# Designing a minibinder for riboflavin kinase

The target is riboflavin kinase from Candidatus Magasanikbacteria.

Target sequence: MLGGKIIRGDGIGRTLGFPTANIDISPDKVHFDAGVYAARATLFGNVYKAALVIMKQPLKVEAHLLDYSGDDIYGQEIHFEPVQRVSTLERYDTMEELKRKIEKDILLVRVVFKDHIENADRDDHPM

Starting binder: EEEEEEEIEEEAEELFEKLEELLRRKFGGGEDFEFYMDVAREIMKNNPDNPERAYNLLMKFLEFLEAN

The two are predicted to dock like this:
Amino acid sequence: MLGGKIIRGDGIGRTLGFPTANIDISPDKVHFDAGVYAARATLFGNVYKAALVIMKQPLKVEAHLLDYSGDDIYGQEIHFEPVQRVSTLERYDTMEELKRKIEKDILLVRVVFKDHIENADRDDHPM
Amino acid sequence: EEEEEEEIEEEAEELFEKLEELLRRKFGGGEDFEFYMDVAREIMKNNPDNPERAYNLLMKFLEFLEAN
């Protein structure tokens, strides 16, 4: 489990349509290899599915909360339970390549959780 | 035994082929097909020495697709 205070990042994820929380955490407390993880995030006692990104050298921990539509959460404490690494970090030459990578990573996270239908979101089965 | 490792590797490849057939049927050959095919390819690419993990993720992906 890892976590810390939500801090401001560079805003690139938000510009691409994927608001991201940057996490202020000491390197000593990050015991996971670099990569993209499906994770459960706890924020104010609520649990969200998350795409958790761990970068090394320099350390950077970021997350996108799936299905979160709340206000700014800067300064709030958040904790993650990584479930499974789903992807590696890749270099990109353009913002379009980065956006496509993020879209695939989010889909991989949803696949791990199987949450497209099981979340009882819009149940649309006509008789 | 070597047989078991080869069997799971073959099962993952069969599942990848089933996914391709499903995706082509569902989306045709357009941009959506390529997007989901890239996801399946990434699962295989990211688990080159772990065919059991590749198989499990491909199964979850198939289940996700069939739930629609």

All structures here are computed models, and every effect on binding is a prediction drawn from them, not a measurement.

## Trial 1: L57Y/F61N/N68S

With L57Y/F61N/N68S, predicted binding suffered badly. In the starting design, F61 on the binder's third helix rested against target V111, while L57 and N68 only grazed the target. The variant could not be placed with confidence. Trading a hydrophobic ring for a small polar amide at 61 is a plausible cause, though the other substitutions may have contributed.

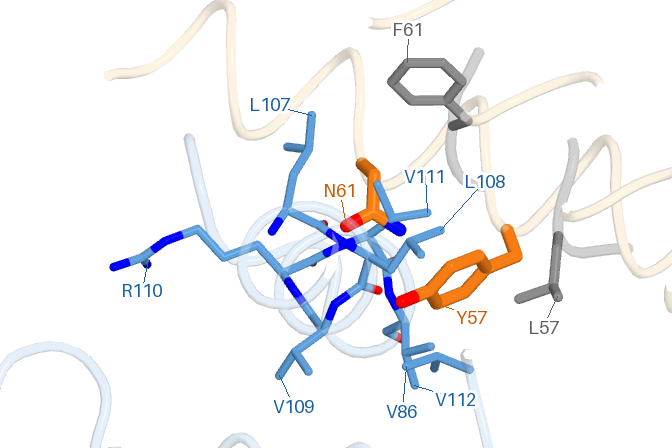
L57Y and F61N laid onto the earlier pose near target L107, V111 and V112, with old side chains gray, new ones orange and target residues blue. Only one of the repeated predictions is pictured each time, with dashes for its possible hydrogen bonds; the description keeps to bonds found in a majority of the models.

## Trial 2: K45V

Carrying K45V, the binder roughly matched the current lead, still the starting design, in predicted strength. Valine gave up the lysine's salt bridge to target E90, and target K104 switched partners from binder D38 to E42. The E90 bridge seemed dispensable, as exposed ion pairs often are. K45 stayed.

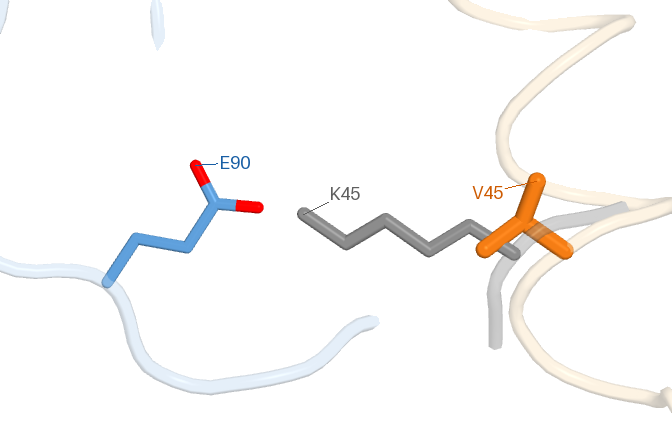
K45V beside target E90.

## Trial 3: F35L/K60R

After F35L/K60R, the binder was expected to bind much as before. On the second helix, leucine covered the same target residues as phenylalanine (E103, K104 and L107) and added R100. R60 stayed against target V111 and exchanged contact with K114 for a hydrogen bond to the V112 backbone. Both substitutions preserved the side chain's character, which may explain the tie. Neither was kept.

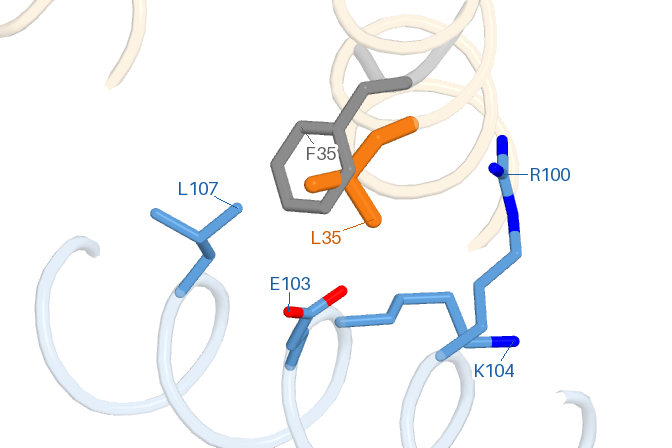
F35L among target R100, E103, K104 and L107.

## Trial 4: E42N

Predicted binding by the E42N variant resembled that of the current lead. Binder E42 had hydrogen bonded to target S87, but sat near the acidic E90 and D105. Asparagine only brushed target K104. Losing the hydrogen bond may have offset the relief from charge repulsion, and E42 remained.

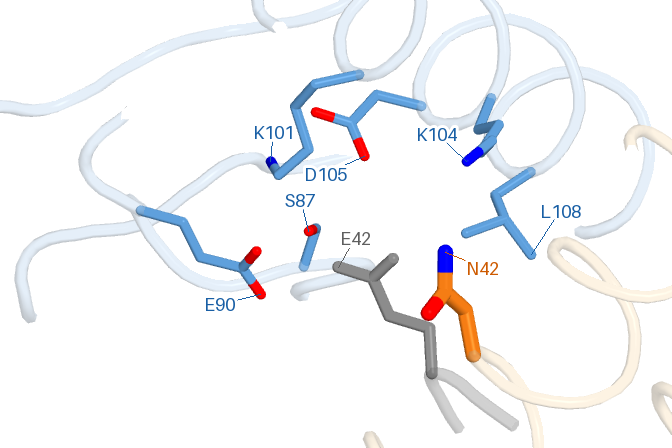
E42N with target S87, E90, K104 and D105.

## Trial 5: D38V/N46I

With D38V/N46I, predicted binding fell sharply. Binder D38 had formed salt bridges with target R100 and K104, while N46 lay at the fringe of V86, S87 and T88. The variant had no reliable pose. Valine cannot pair with those basic residues, a likely cost, but its effect was not separated from that of N46I.

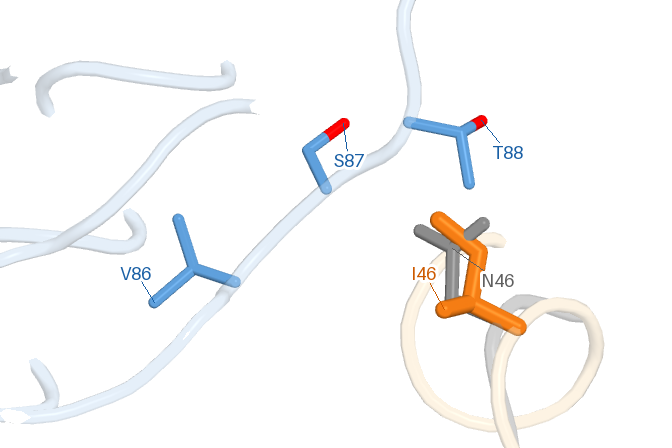
N46I laid onto the earlier pose beside target V86, S87 and T88.

## Trial 6: E34K/F35K

Carrying E34K/F35K, the binder formed a far weaker predicted interaction than the current lead. Binder E34 had been just within reach of target R100, and F35 had lain across E103, K104 and L107. No dependable pose emerged. The pair probably removed useful hydrophobic surface while bringing positive charge toward an already basic patch.

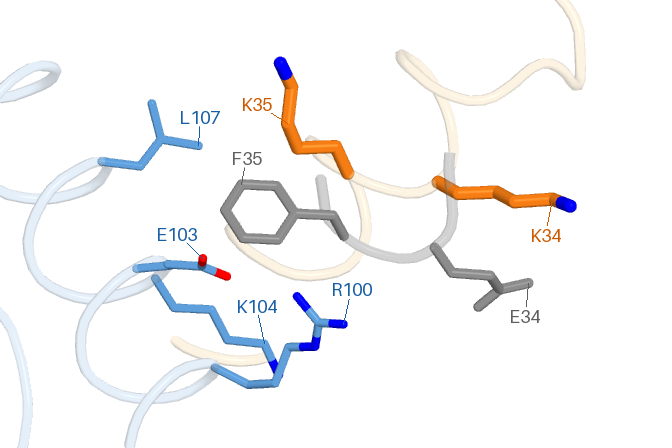
E34K and F35K with target R100, E103, K104 and L107.

## Trial 7: L57A/N68R

After L57A/N68R, the binder was predicted to bind less readily. L57 had skimmed target Q84, V111 and V112, whereas alanine skimmed only V111. At the binder's tip, R68 lost the asparagine's faint contact with target H116 and I117. The pose shifted, bringing binder N46 against target V86. Leucine's bulk may help seat the helix, although either substitution could be responsible.

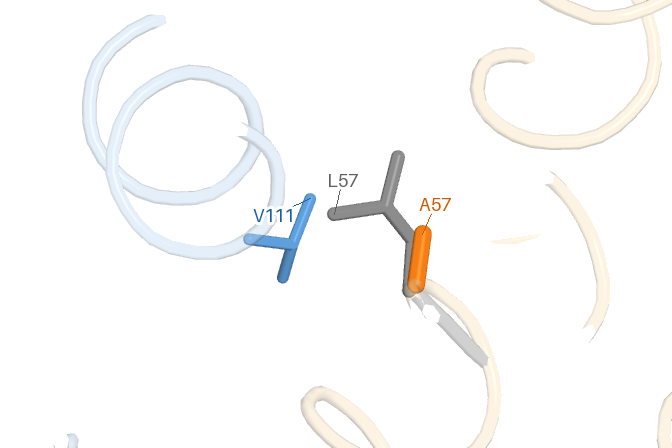
L57A near target V111, with the old binder laid onto the new pose.

## Trial 8: F35M/E63Q

Predicted binding by the F35M/E63Q variant trailed that of the current lead. The substitutions replaced the ring lying on target E103, K104 and L107 with a flexible chain, and neutralized the glutamate paired with target K114. The resulting pose was too uncertain to show which mattered.

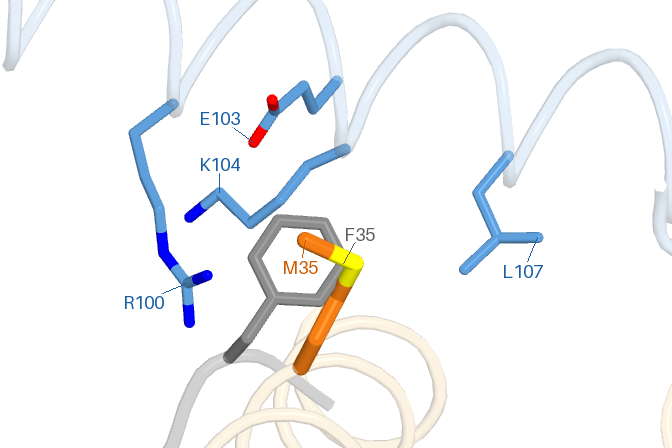
F35M with target R100, E103, K104 and L107.

## Trial 9: D38E

With D38E, predicted binding improved, and the variant became the current lead. Glutamate kept the salt bridges to target R100 and K104, though it no longer packed against K104. Binder E42 also paired with K104, while K60 slipped off target V111. The extra methylene may have let E38 reach its partners while leaving room for E42 to share the lysine.

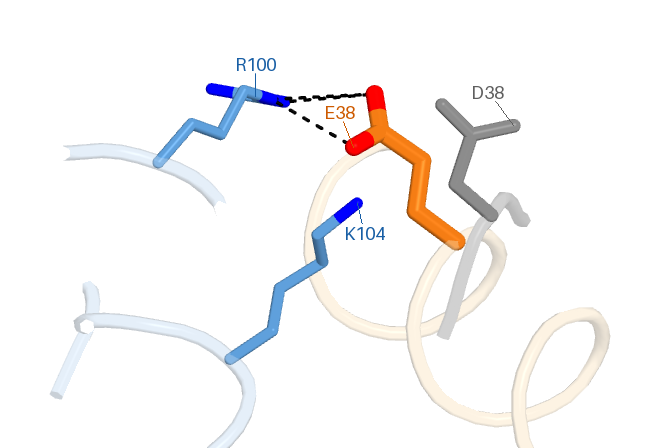
D38E facing target R100 and K104.

## Trial 10: E63R/A67S

Carrying E63R/A67S, the binder formed a stronger predicted interaction than the current lead, and both substitutions were carried forward. Arginine gave up the salt bridge to target K114 and lay against that residue instead. S67 lightly touched K114, where alanine had made no lasting contact.

Nearby, binder L57 settled onto target V112, and K60 regained V111 and hydrogen bonded to the V112 backbone. Some contacts went, including the bridge from binder E42 to target K104. Better seating of the third helix may explain the gain, but neither substitution was tested alone.

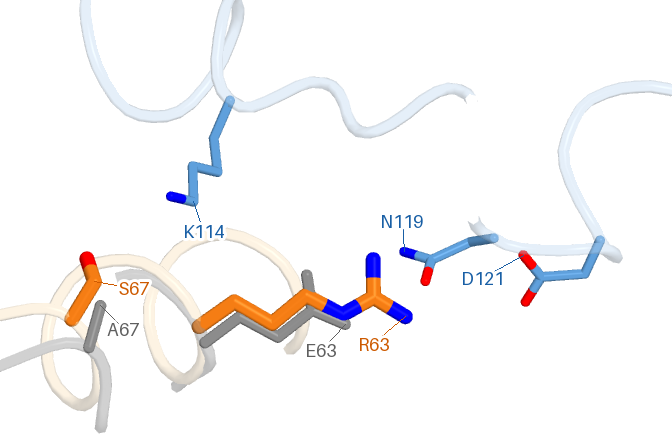
E63R and A67S near target K114, N119 and D121, with the old binder laid onto the new pose.

## Trial 11: N46T

After N46T, the binder was expected to bind about as well as before. In the current lead, N46 hydrogen bonded to the backbone of target V86. Threonine packed against V86 instead, and binder E42 picked up target S87 and L108. This looked like an even trade, and it was not adopted.

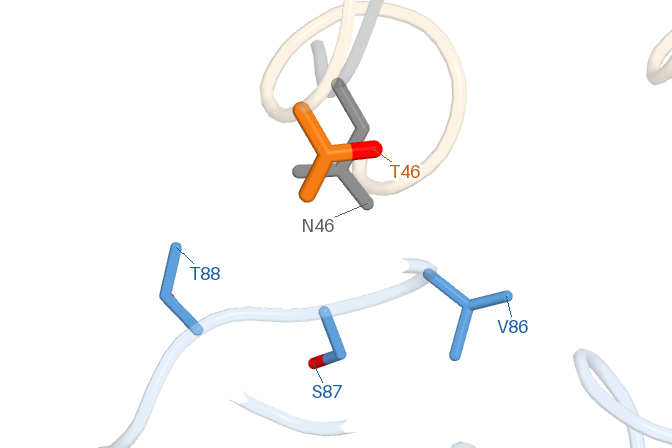
N46T beside target V86, S87 and T88.

## Trial 12: F61H

Predicted binding by the F61H variant fell short of the current lead. Phenylalanine had touched target L107 and V111, while histidine reached only V111. New contacts from binder F35 and E42 did not compensate. A smaller, more polar ring is probably a poor match for these aliphatic side chains.

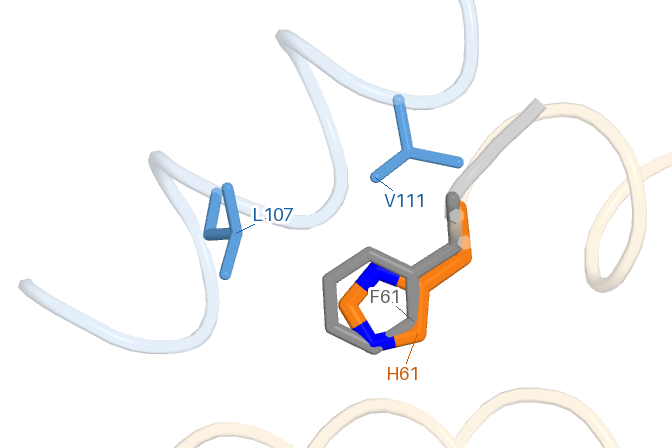
F61H against target L107 and V111.

## Trial 13: I8L/E31D/N46Q

With I8L/E31D/N46Q, predicted binding improved, and all three substitutions entered the current lead. Position 8, on the binder's first helix, made no lasting target contact with either side chain. D31 lost the glutamate's salt bridge to target R100. Q46 exchanged the hydrogen bond to the target's V86 backbone for packing along V86 and S87, and binder E42 gained contact with target L108. Glutamine's longer reach is an appealing explanation, but it was not isolated.

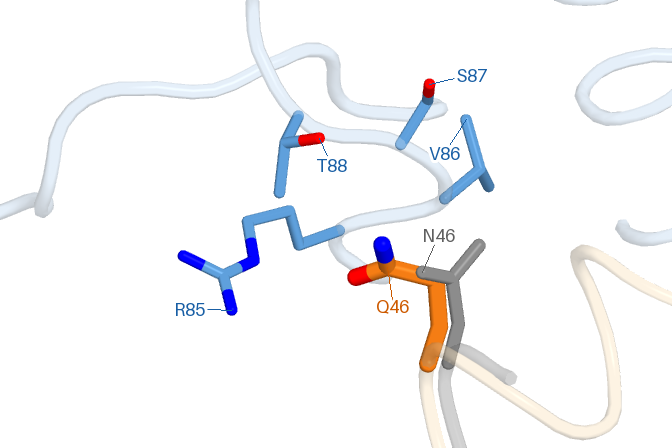
N46Q along target R85, V86, S87 and T88.

## Trial 14: E5K/N50D/F61H

Carrying E5K/N50D/F61H, the binder formed a much weaker predicted interaction than the current lead, with no trustworthy pose. Binder E5 and N50 had made no stable target contacts, whereas F61 had rested on target V111. Trial 12 made histidine the natural suspect, though the charge changes could also have mattered.

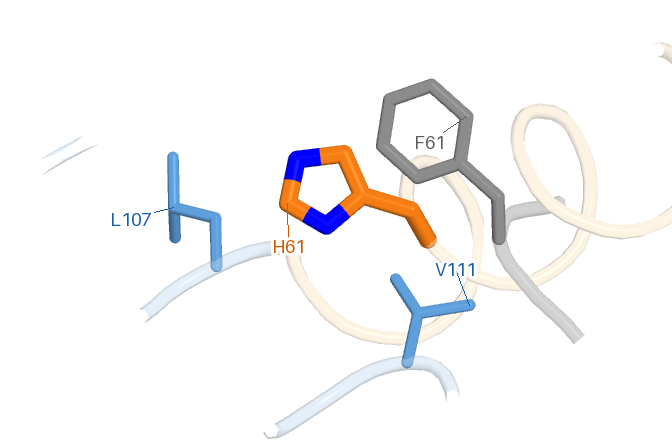
F61H with target L107 and V111.

## Trial 15: M59K

After M59K, predicted binding was essentially unchanged. Neither methionine nor lysine at this third-helix position held a contact with the target, so the added charge apparently had little to act on. M59 was retained.

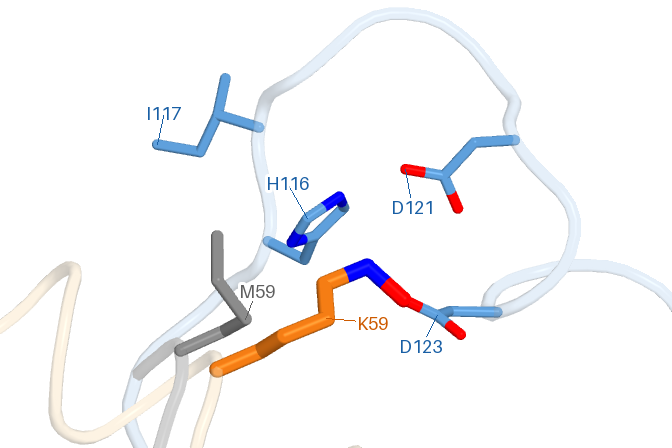
M59K with target H116, I117, D121 and D123.

## Trial 16: D31E/L65I

Predicted binding by the D31E/L65I variant was on par with the current lead, and neither substitution was kept. Restoring glutamate at 31 did not restore its salt bridge, as both acids only grazed target R100. Position 65 had no regular target contact before or after. This hinted that E31D contributed little in trial 13.

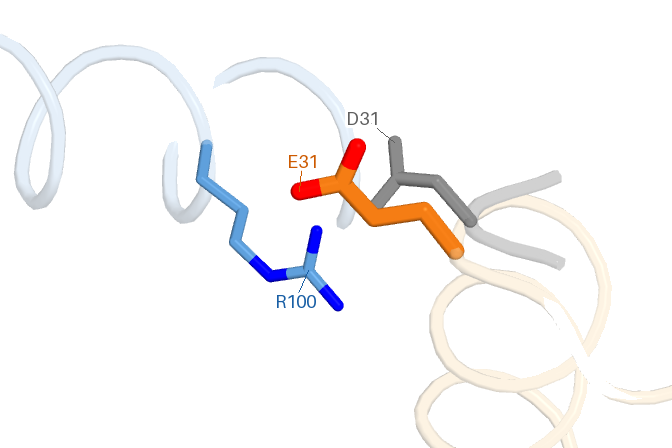
D31E near target R100.

## Trial 17: F61H

With F61H alone on the current lead, predicted binding dropped steeply. Phenylalanine had sat against target V111, and the histidine variant could not be positioned reliably. This substitution was therefore enough to account for a loss like that in trial 14, and it again suggested that the site needs a nonpolar side chain.

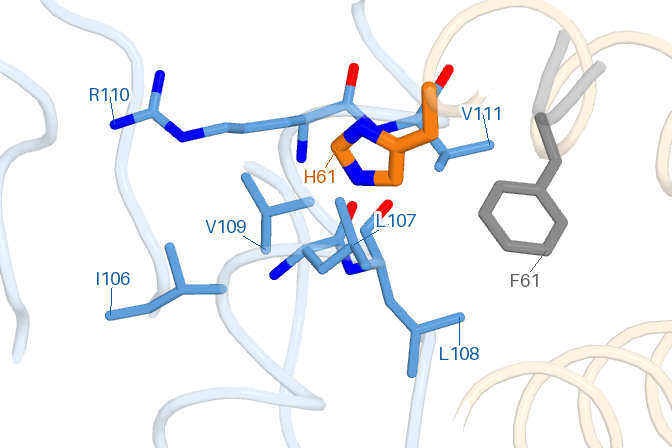
F61H laid onto the earlier pose beside target residues I106 through V111.

## The best design

The best design came from trial 13 and carried I8L/E31D/D38E/N46Q/E63R/A67S. Its predicted binding was far better than that of the starting design, and its interface was modeled with confidence.

Final binder: EEEEEEELEEEAEELFEKLEELLRRKFGGGDDFEFYMEVAREIMKQNPDNPERAYNLLMKFLRFLESN

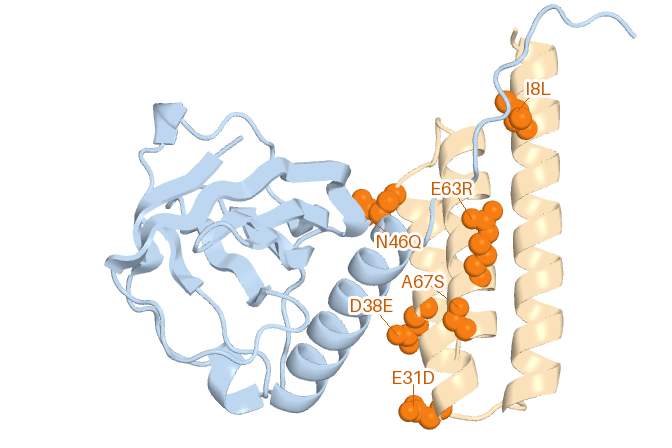
The final complex, with the target pale blue, the binder pale orange and side chains that differ from the start as orange spheres.

## What this target wants

The predictions favor hydrophobic coverage of target L107, L108, V111 and V112, supplied by binder Y36, V39, I43, L57, F61 and F64. Of these, phenylalanine at 61 had the clearest support, while 36, 39, 43 and 64 were never varied. Position 35 appears to want a hydrophobe against target R100, E103 and K104, with leucine tolerated alongside K60R.

Around that core, the models favor acids facing target R100 and K104, particularly glutamate at 38. E42 paired with K104 in the final model, although asparagine had served equally well earlier. Q46 along target V86 and S87, and R63 with S67 at target K114, belonged to improving combinations. R63 and K60 also hydrogen bonded to the target backbone, at D115 and V112 respectively.

The predictions argue most firmly against a polar residue at 61. With less certainty, since the substitutions came in pairs, they disfavor lysines at 34 and 35, methionine at 35, loss of the acid at 38 and alanine at 57. Salt bridges were not all equal: those from binder positions 31, 45 and 63 could each be given up in a design predicted to bind at least as well.